Student: The starting design is a 66-residue minibinder against a tetratricopeptide repeat protein from Actinomycetes. How does it sit?

Target: MGAIAGAEQLLTDQLRLLGADHSDTLINRGNLAAWRGDSGDPAGAVAACEQLLADQLRILGPDHPDTLKVRANLAMSRGQVGDPAGAVAAFEQLLVDRGRILGPEHPSTALTRKHLAHWQRRVPPR

Starting binder: SLEELLELIKDEDRAEEAEELFDEIKDDLDEDDGYELMRFIERNPGISDEQLEIYENFLDEVFENR

Computed backbone of the complex, before any changes:
């Protein structure tokens, strides 16, 4: 309940003391976005993850593990807002990229396959 | 319980306890519990590749007979 407010204050301090591009600042933004999704605001989570992803693509690059993690969180949040087809599309692309970067047997790649299967079952029948 | 397992997973030094608890409760976990575990693993920063492999194996066991 108060954890989000504490994390928002920490983010304010990180921006002032460490800067917007500091890894700890980026990590806290990701945590805040995930917590918004779990707290009944998945649309807010999508918006936060989209902004964070744009920044991490610029700062860290598309293949950085933290960038890939934000893509996973964004995909989950899209499913939570009621867009399972959007989640499927995002996890399909993430699966390709995690398989290429980390290997097809890496546990992150395996986890991505499970996420994909979960959201595929939630896409309405044609 | 699943809640106890999730608390152990947060702490990288308690992976052995997480494995022991999972073995104890795994037959009681259903698909919804598996999804909650899967989501928690993905969102939890700081999980090492070693921990991730352990916890991904938990998911295999929960979903294996589906």
């Amino acid at each position: 309940m108060g954890a989000i407010a504490g994390a928002e204050q920490l983010l304010t301090d990180q921006l002032r003391l460490l800067g917007a591009d500091h890894s700890d600042t980026l990590i806290n933004r990701g945590n805040l976005a995930a917590w918004r999704g779990d707290s009944g605001d998945p649309a807010g989570a999508v918006a936060a993850c989209e902004q964070l992803l744009a920044d991490q693509l610029r700062i860290l690059g598309p293949d950085h593990p933290d960038t890939l993690k934000v893509r996973a969180n964004l995909a989950m949040s899209r499913g939570q807002v009621g867009d399972p087809a959007g989640a499927v599309a995002a996890f399909e692309q993430l699966l390709v990229d995690r398989g290429r970067i980390l290997g097809p047997e890496h546990p992150s790649t395996a986890l991505t396959r499970k996420h994909l299967a979960h959201w595929q079952r939630r896409v309405p029948p044609r | 319980s699943l809640e106890e397992l999730l608390e152990l997973i947060k702490d990288e030094d308690r992976a052995e306890e997480a494995e022991e608890l999972f073995d104890e409760i795994k037959d009681d976990l259903d698909e919804d519990d598996g999804y909650e575990l899967m989501r928690f693993i993905e969102r939890n920063p700081g999980i090492s590749d070693e921990q991730l492999e352990i916890y991904e194996n938990f998911l295999d066991e929960v979903f294996e007979n589906r």

Tutor: Its third and fourth helices form the interface. On the third, Glu42 reaches target Arg98 and His115, while Arg39 and Arg43 pair with target Asp38. The fourth lies along the target from His106 to Lys114. All structures and binding effects here are computed, not measured. Each candidate is compared with the parent sequence, the best design so far.

Student: Verdict on p.Met38Leu/p.Glu53Gln?

Tutor: Predicted beneficial, so it becomes the parent sequence. Leu38 keeps target Leu111, Lys114 and His115 but leaves His118, while Gln53 still meets target Pro107. Binder Ile41 replaces Glu42 against target Leu111, perhaps improving hydrophobic packing, though neither mutation can be credited alone.

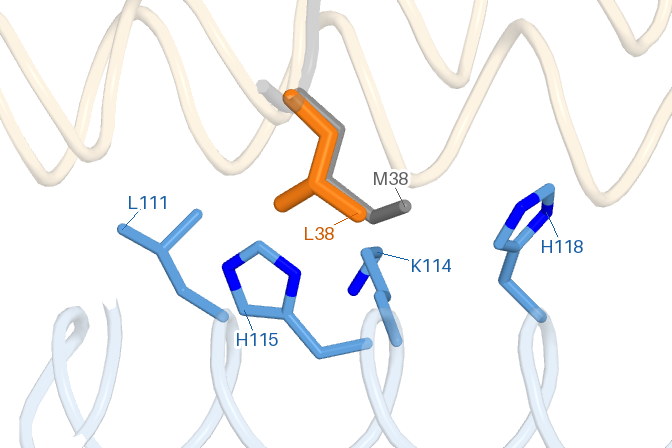
Position 38 before (gray) and after (orange) p.Met38Leu, with target Leu111, Lys114, His115 and His118 in blue. In every panel, a dashed line is a polar contact in that particular model; the text follows the consensus of the predictions, so the two can differ.

Student: Is binding enhanced by p.Leu38Thr/p.Glu56Met?

Tutor: No, predicted binding is essentially unaltered, and the parent stays. Thr38 keeps only target His115, and Met56 trades a salt bridge to target Lys114 for packing. New salt bridges to target Arg122 and Lys69 may compensate.

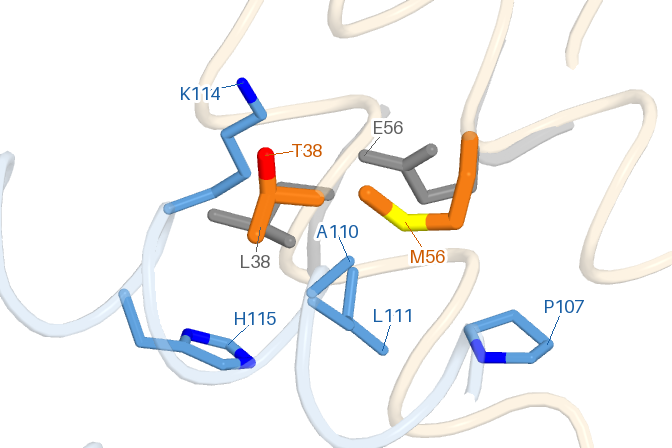
Mutations p.Leu38Thr/p.Glu56Met beside target Pro107, Leu111, Lys114 and His115.

Student: How does p.Tyr35His/p.Arg39His/p.Leu52Trp stack up against the parent sequence?

Tutor: Far behind in the prediction, with no reliable placement. Histidine may fall short of Arg39's partner, target Asp38, and tryptophan may crowd Leu52's site by target Pro107.

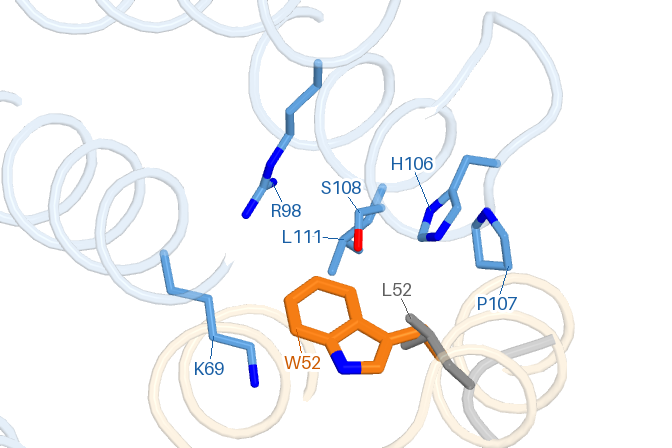
Mutation p.Leu52Trp with target Pro107, Ser108 and Leu111.

Student: Would dropping p.Arg43Lys/p.Leu59His mean missing a better binder?

Tutor: No, predicted binding declines sharply. Lys43 keeps the salt bridge to target Asp38 but exchanges target Met76 for Ala34. Polar His59 only grazes target Lys114, where leucine packed, so lost nonpolar contact may contribute.

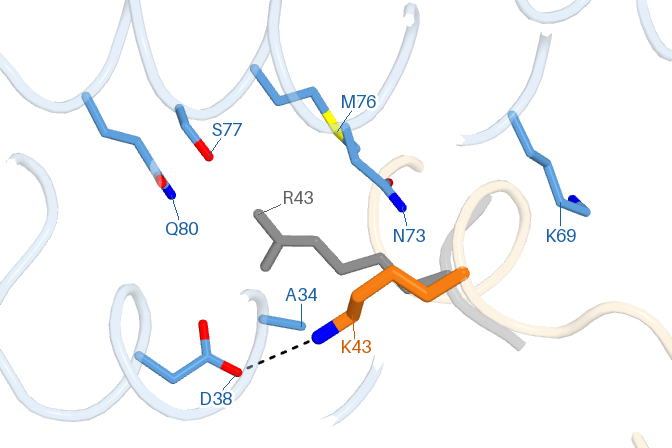
Mutation p.Arg43Lys near target Ala34, Asp38 and Met76.

Student: Verdict on p.Tyr35Phe/p.Pro45Ile/p.Leu59Phe?

Tutor: Strongly detrimental, as modelled. Residue 35 moves from target His118 to Gln80 and Trp119, while residue 45 stays peripheral. Phe59 keeps target Lys114, but binder Phe63 loses it and Glu31 loses target Arg121, suggesting the binder shifts.

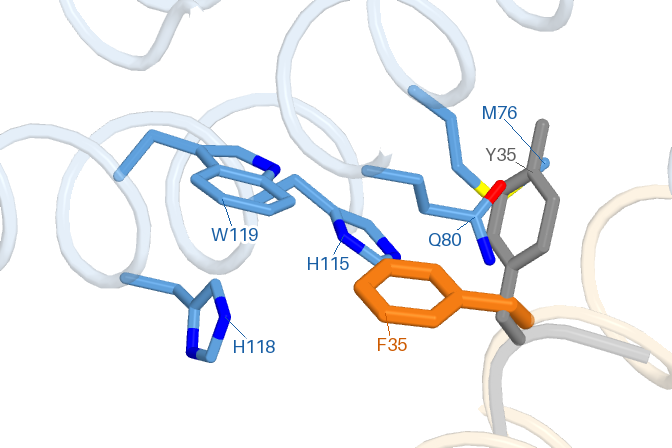
Mutation p.Tyr35Phe, the old binder overlaid on the new pose, with target Gln80, His118 and Trp119.

Student: Does p.Tyr35Arg/p.Glu42Asp/p.Leu52Val enhance binding?

Tutor: No, predicted binding is greatly diminished, and no dependable pose emerges. Aspartate keeps Glu42's charge but may be too short to reach target Arg98 and His115; the other mutations could also hurt.

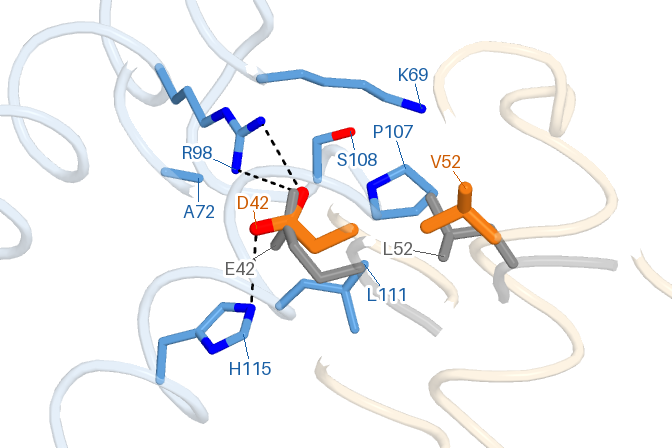
Mutations p.Glu42Asp/p.Leu52Val with target Arg98, Pro107 and His115.

Student: How does p.Asn44Ser/p.Asp49Ser/p.Leu59Tyr compare with the parent sequence?

Tutor: Behind it on predicted binding. Ser44 gains a backbone hydrogen bond to target Lys69 as Glu42 loses its own. Ser49 gives up the hydrogen bond to target His106, and Tyr59 keeps target Lys114 while Phe63 loses it. New hydrogen bonds from binder Tyr35 apparently cannot compensate.

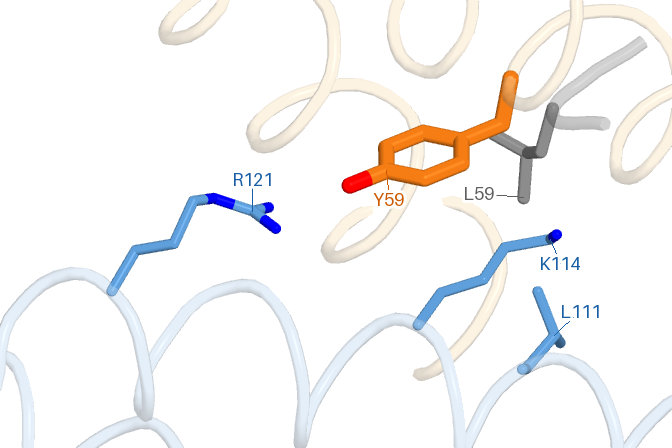
Mutation p.Leu59Tyr beside target Leu111, Lys114 and Arg121.

Student: If I skip p.Leu59Val/p.Asp60Gly, do I miss an improvement?

Tutor: No, binding is expected to decline. Val59 still rests against target Lys114, but glycine cannot replace Asp60's salt bridge to that lysine, a plausible cause.

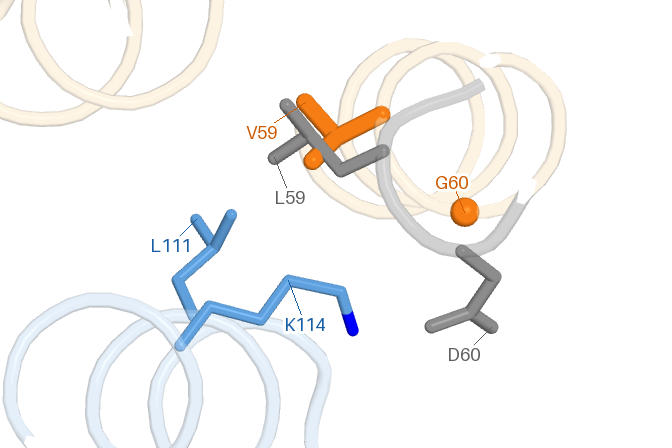
Mutations p.Leu59Val/p.Asp60Gly with target Leu111 and Lys114.

Student: Your verdict on p.Glu42Ser/p.Leu52Gln?

Tutor: Predicted to be very detrimental. Ser42 still hydrogen-bonds to target His115 but loses target Arg98, Lys69 and Ala72. Gln52 gains a hydrogen bond to target Ser108 and leaves target Leu111. Lost charge pairing and packing may both matter.

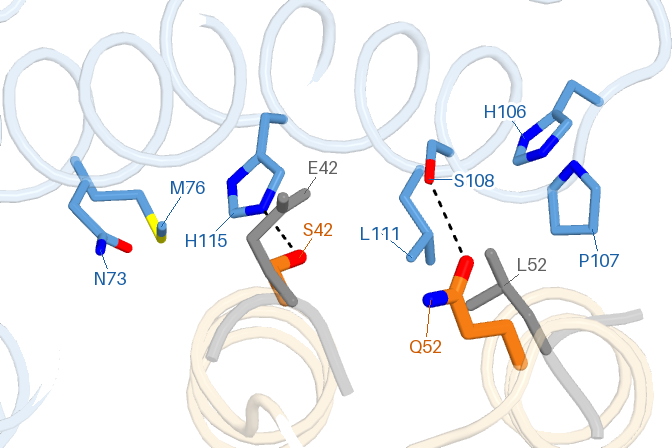
Mutations p.Glu42Ser/p.Leu52Gln near target Met76, Ser108 and His115.

Student: Is binding enhanced by p.Leu38Lys/p.Pro45Leu?

Tutor: No, it is computed to be much weaker, without a trustworthy pose. Lysine would put positive charge beside target Leu111 and Lys114, where leucine packed, and replacing proline may loosen the binder's loop.

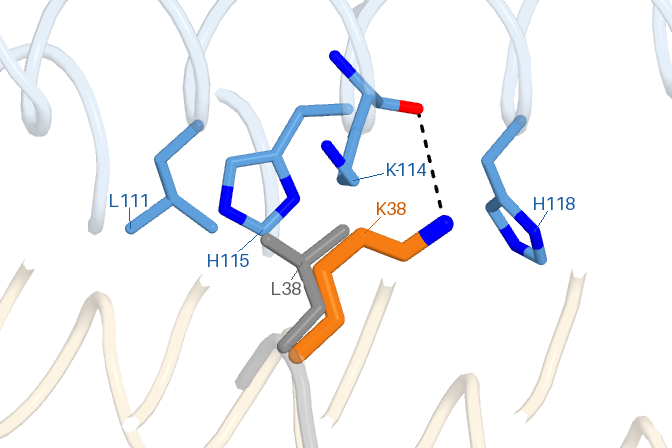
Mutation p.Leu38Lys among target Leu111, Lys114 and His115.

Student: Where does p.Glu42Ser/p.Asp49Asn/p.Gln53Phe stand against the parent sequence?

Tutor: Behind it, by prediction. Ser42 again loses target Arg98, and Asn49 loses the hydrogen bond to target His106. Phe53 merely keeps target Pro107, apparently offering too little in return.

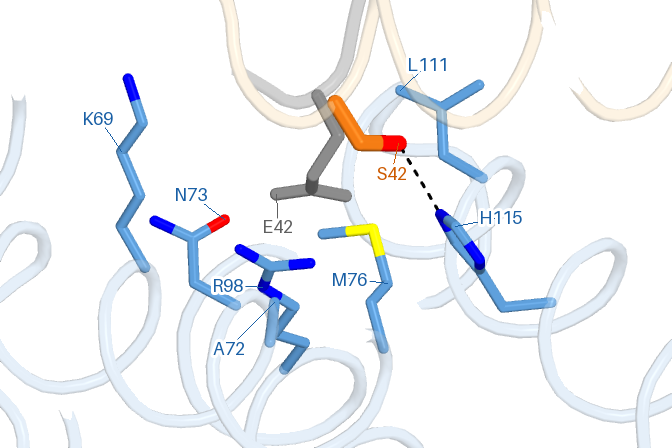
Mutation p.Glu42Ser with target Met76, Arg98 and His115.

Student: Would omitting p.Glu42Phe/p.Asp49Asn cost me a better binder?

Tutor: No, modelled binding falls steeply, and the candidate has no convincing placement. Phenylalanine cannot supply Glu42's salt bridge or side-chain hydrogen bond. Asn49 also appears in the previous, milder loss, which casts suspicion on Phe42.

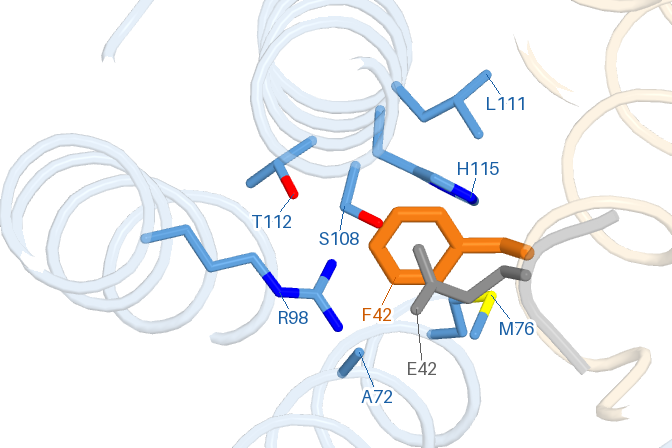
Mutation p.Glu42Phe beside target Ala72, Arg98 and His115.

Student: Verdict on p.Arg43Tyr/p.Glu56Met/p.Asp60Glu?

Tutor: Detrimental in the prediction. Tyr43 lies against target Ala34, Asn73 and Met76 but forfeits the pairing with target Asp38. Target Lys114 loses both salt bridges and its contact with binder Leu59. Glu60 remains acidic, so geometry seems to matter alongside charge.

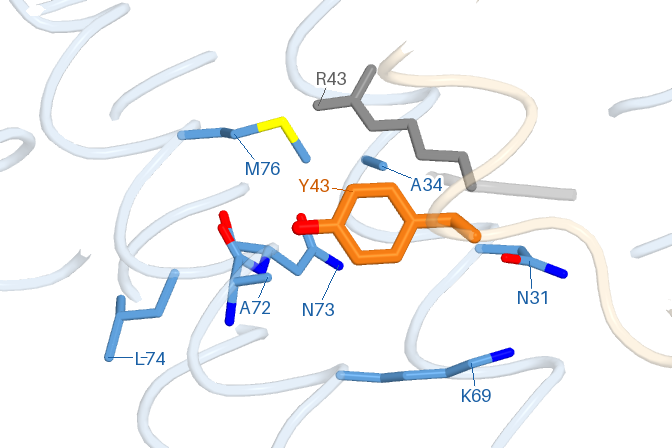
Mutation p.Arg43Tyr near target Ala34, Asn73 and Met76.

Student: Does p.Arg43Leu/p.Gln51Leu enhance binding?

Tutor: Yes, predicted binding is enhanced, making this the parent sequence. Leu43 gives up target Asp38 and nestles against target Ala34, Asn73 and Met76, so compact packing may substitute for a salt bridge. Residue 51 has no consistent target contact before or after, but could help within the binder.

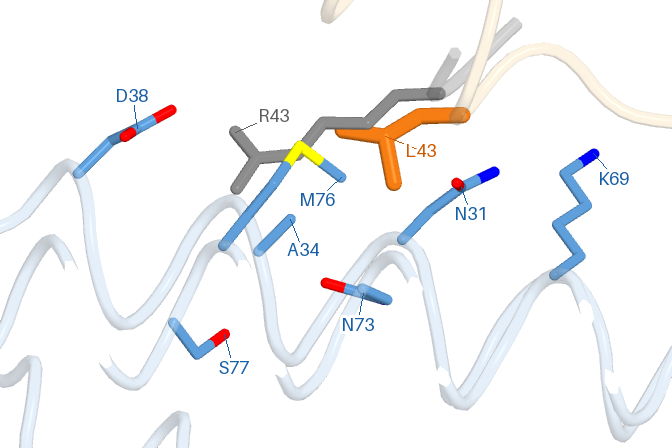
Mutation p.Arg43Leu with target Ala34, Asp38, Asn73 and Met76.

Student: How does p.Leu43Arg/p.Pro45Gly/p.Arg66Asn stack up?

Tutor: Roughly level in predicted binding, so the parent stays. Arg43 regains target Asp38 but leaves target Ala34 and Asn73, while Gly45 loses proline's contact with target Ile27. These effects may cancel; residue 66 stays off the interface.

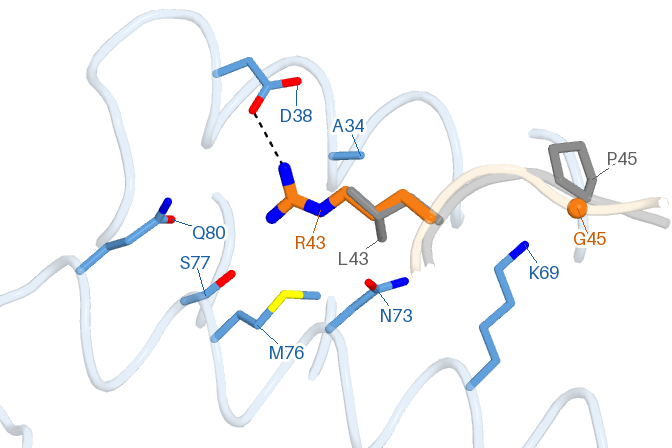
Mutations p.Leu43Arg/p.Pro45Gly beside target Asp38, Lys69 and Met76.

Student: Would dropping p.Leu43Phe/p.Leu52Val mean missing a better binder?

Tutor: No, computed binding is far weaker. Phe43 retains only target Asn73, losing Ala34 and Met76, and Val52 keeps target Pro107 but loses Ser108. The ring may be too bulky and the valine too short.

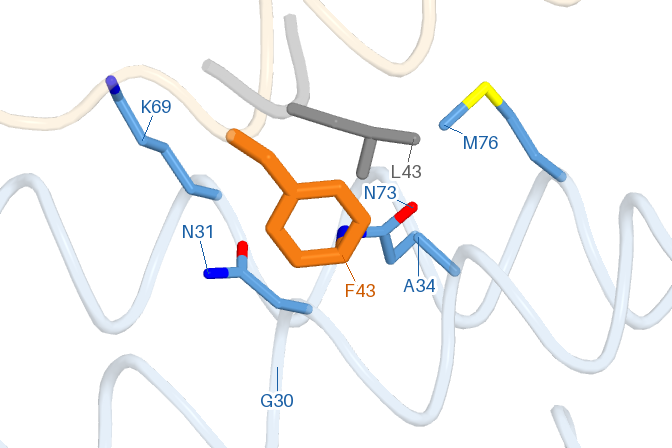
Mutation p.Leu43Phe among target Ala34, Asn73 and Met76.

Student: Verdict on p.Glu42Arg/p.Phe63Thr?

Tutor: Severely detrimental by prediction, with no credible pose. Arg42 would probably repel target Arg98, glutamate's former partner, and threonine may not reach target Lys114 as Phe63 does.

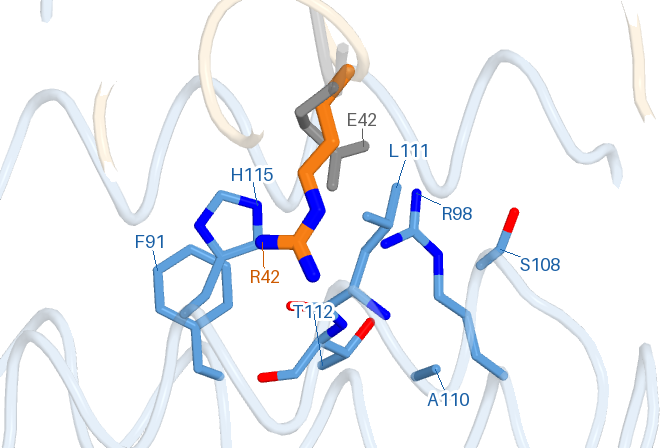
Mutation p.Glu42Arg, overlaid on the earlier design's pose, with target Arg98, Leu111 and His115.

Student: Is binding enhanced by p.Phe40Val/p.Leu43Arg/p.Arg66Asn?

Tutor: Yes, enhanced in the prediction, and it becomes the parent sequence. Arg43 exchanges target Asn73 and Met76 for a salt bridge to target Asp38, and Glu42 gains one to target Lys69. Residues 40 and 66 make no lasting target contact. The roughly level candidate also carries Arg43 and Asn66, so the difference lies in adding Val40, keeping Pro45, or both.

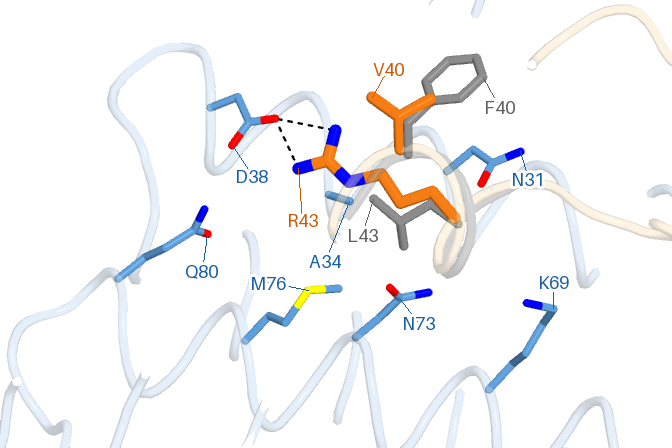
Mutations p.Phe40Val/p.Leu43Arg with target Ala34, Asp38 and Lys69.

Student: Which design is best overall?

Tutor: That one, predicted to bind far better than the start, with a confidently modelled interface. It carries p.Met38Leu/p.Phe40Val/p.Gln51Leu/p.Glu53Gln/p.Arg66Asn.

Final binder: SLEELLELIKDEDRAEEAEELFDEIKDDLDEDDGYELLRVIERNPGISDELLQIYENFLDEVFENN

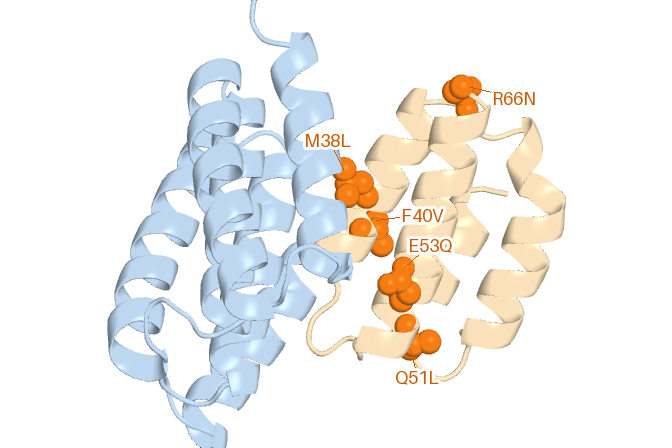
The final complex, target pale blue and binder pale orange, with side chains that differ from the start as orange spheres.

Student: What does this target want from a binder?

Tutor: Mutations come in groups here, so individual preferences are inferences. The predictions most consistently favor glutamate at binder position 42, reaching target Arg98, Lys69 and His115; every candidate replacing it falls behind. They favor leucines at 38 and 52, against the target stretch from Pro107 to His115, plus Pro45 in the loop and Asp49 facing target His106.

Target Lys114 appears best served by acidic Glu56 and Asp60 together with nonpolar Leu59 and Phe63, matching its charged tip and hydrocarbon stem. Target Asp38 pairs with binder Arg39, while position 43 can offer either another arginine or a compact leucine. The predictions argue against aromatic rings at 43, lysine at 38, replacing Leu52 or Leu59, and stripping the acidic partners from target Lys114.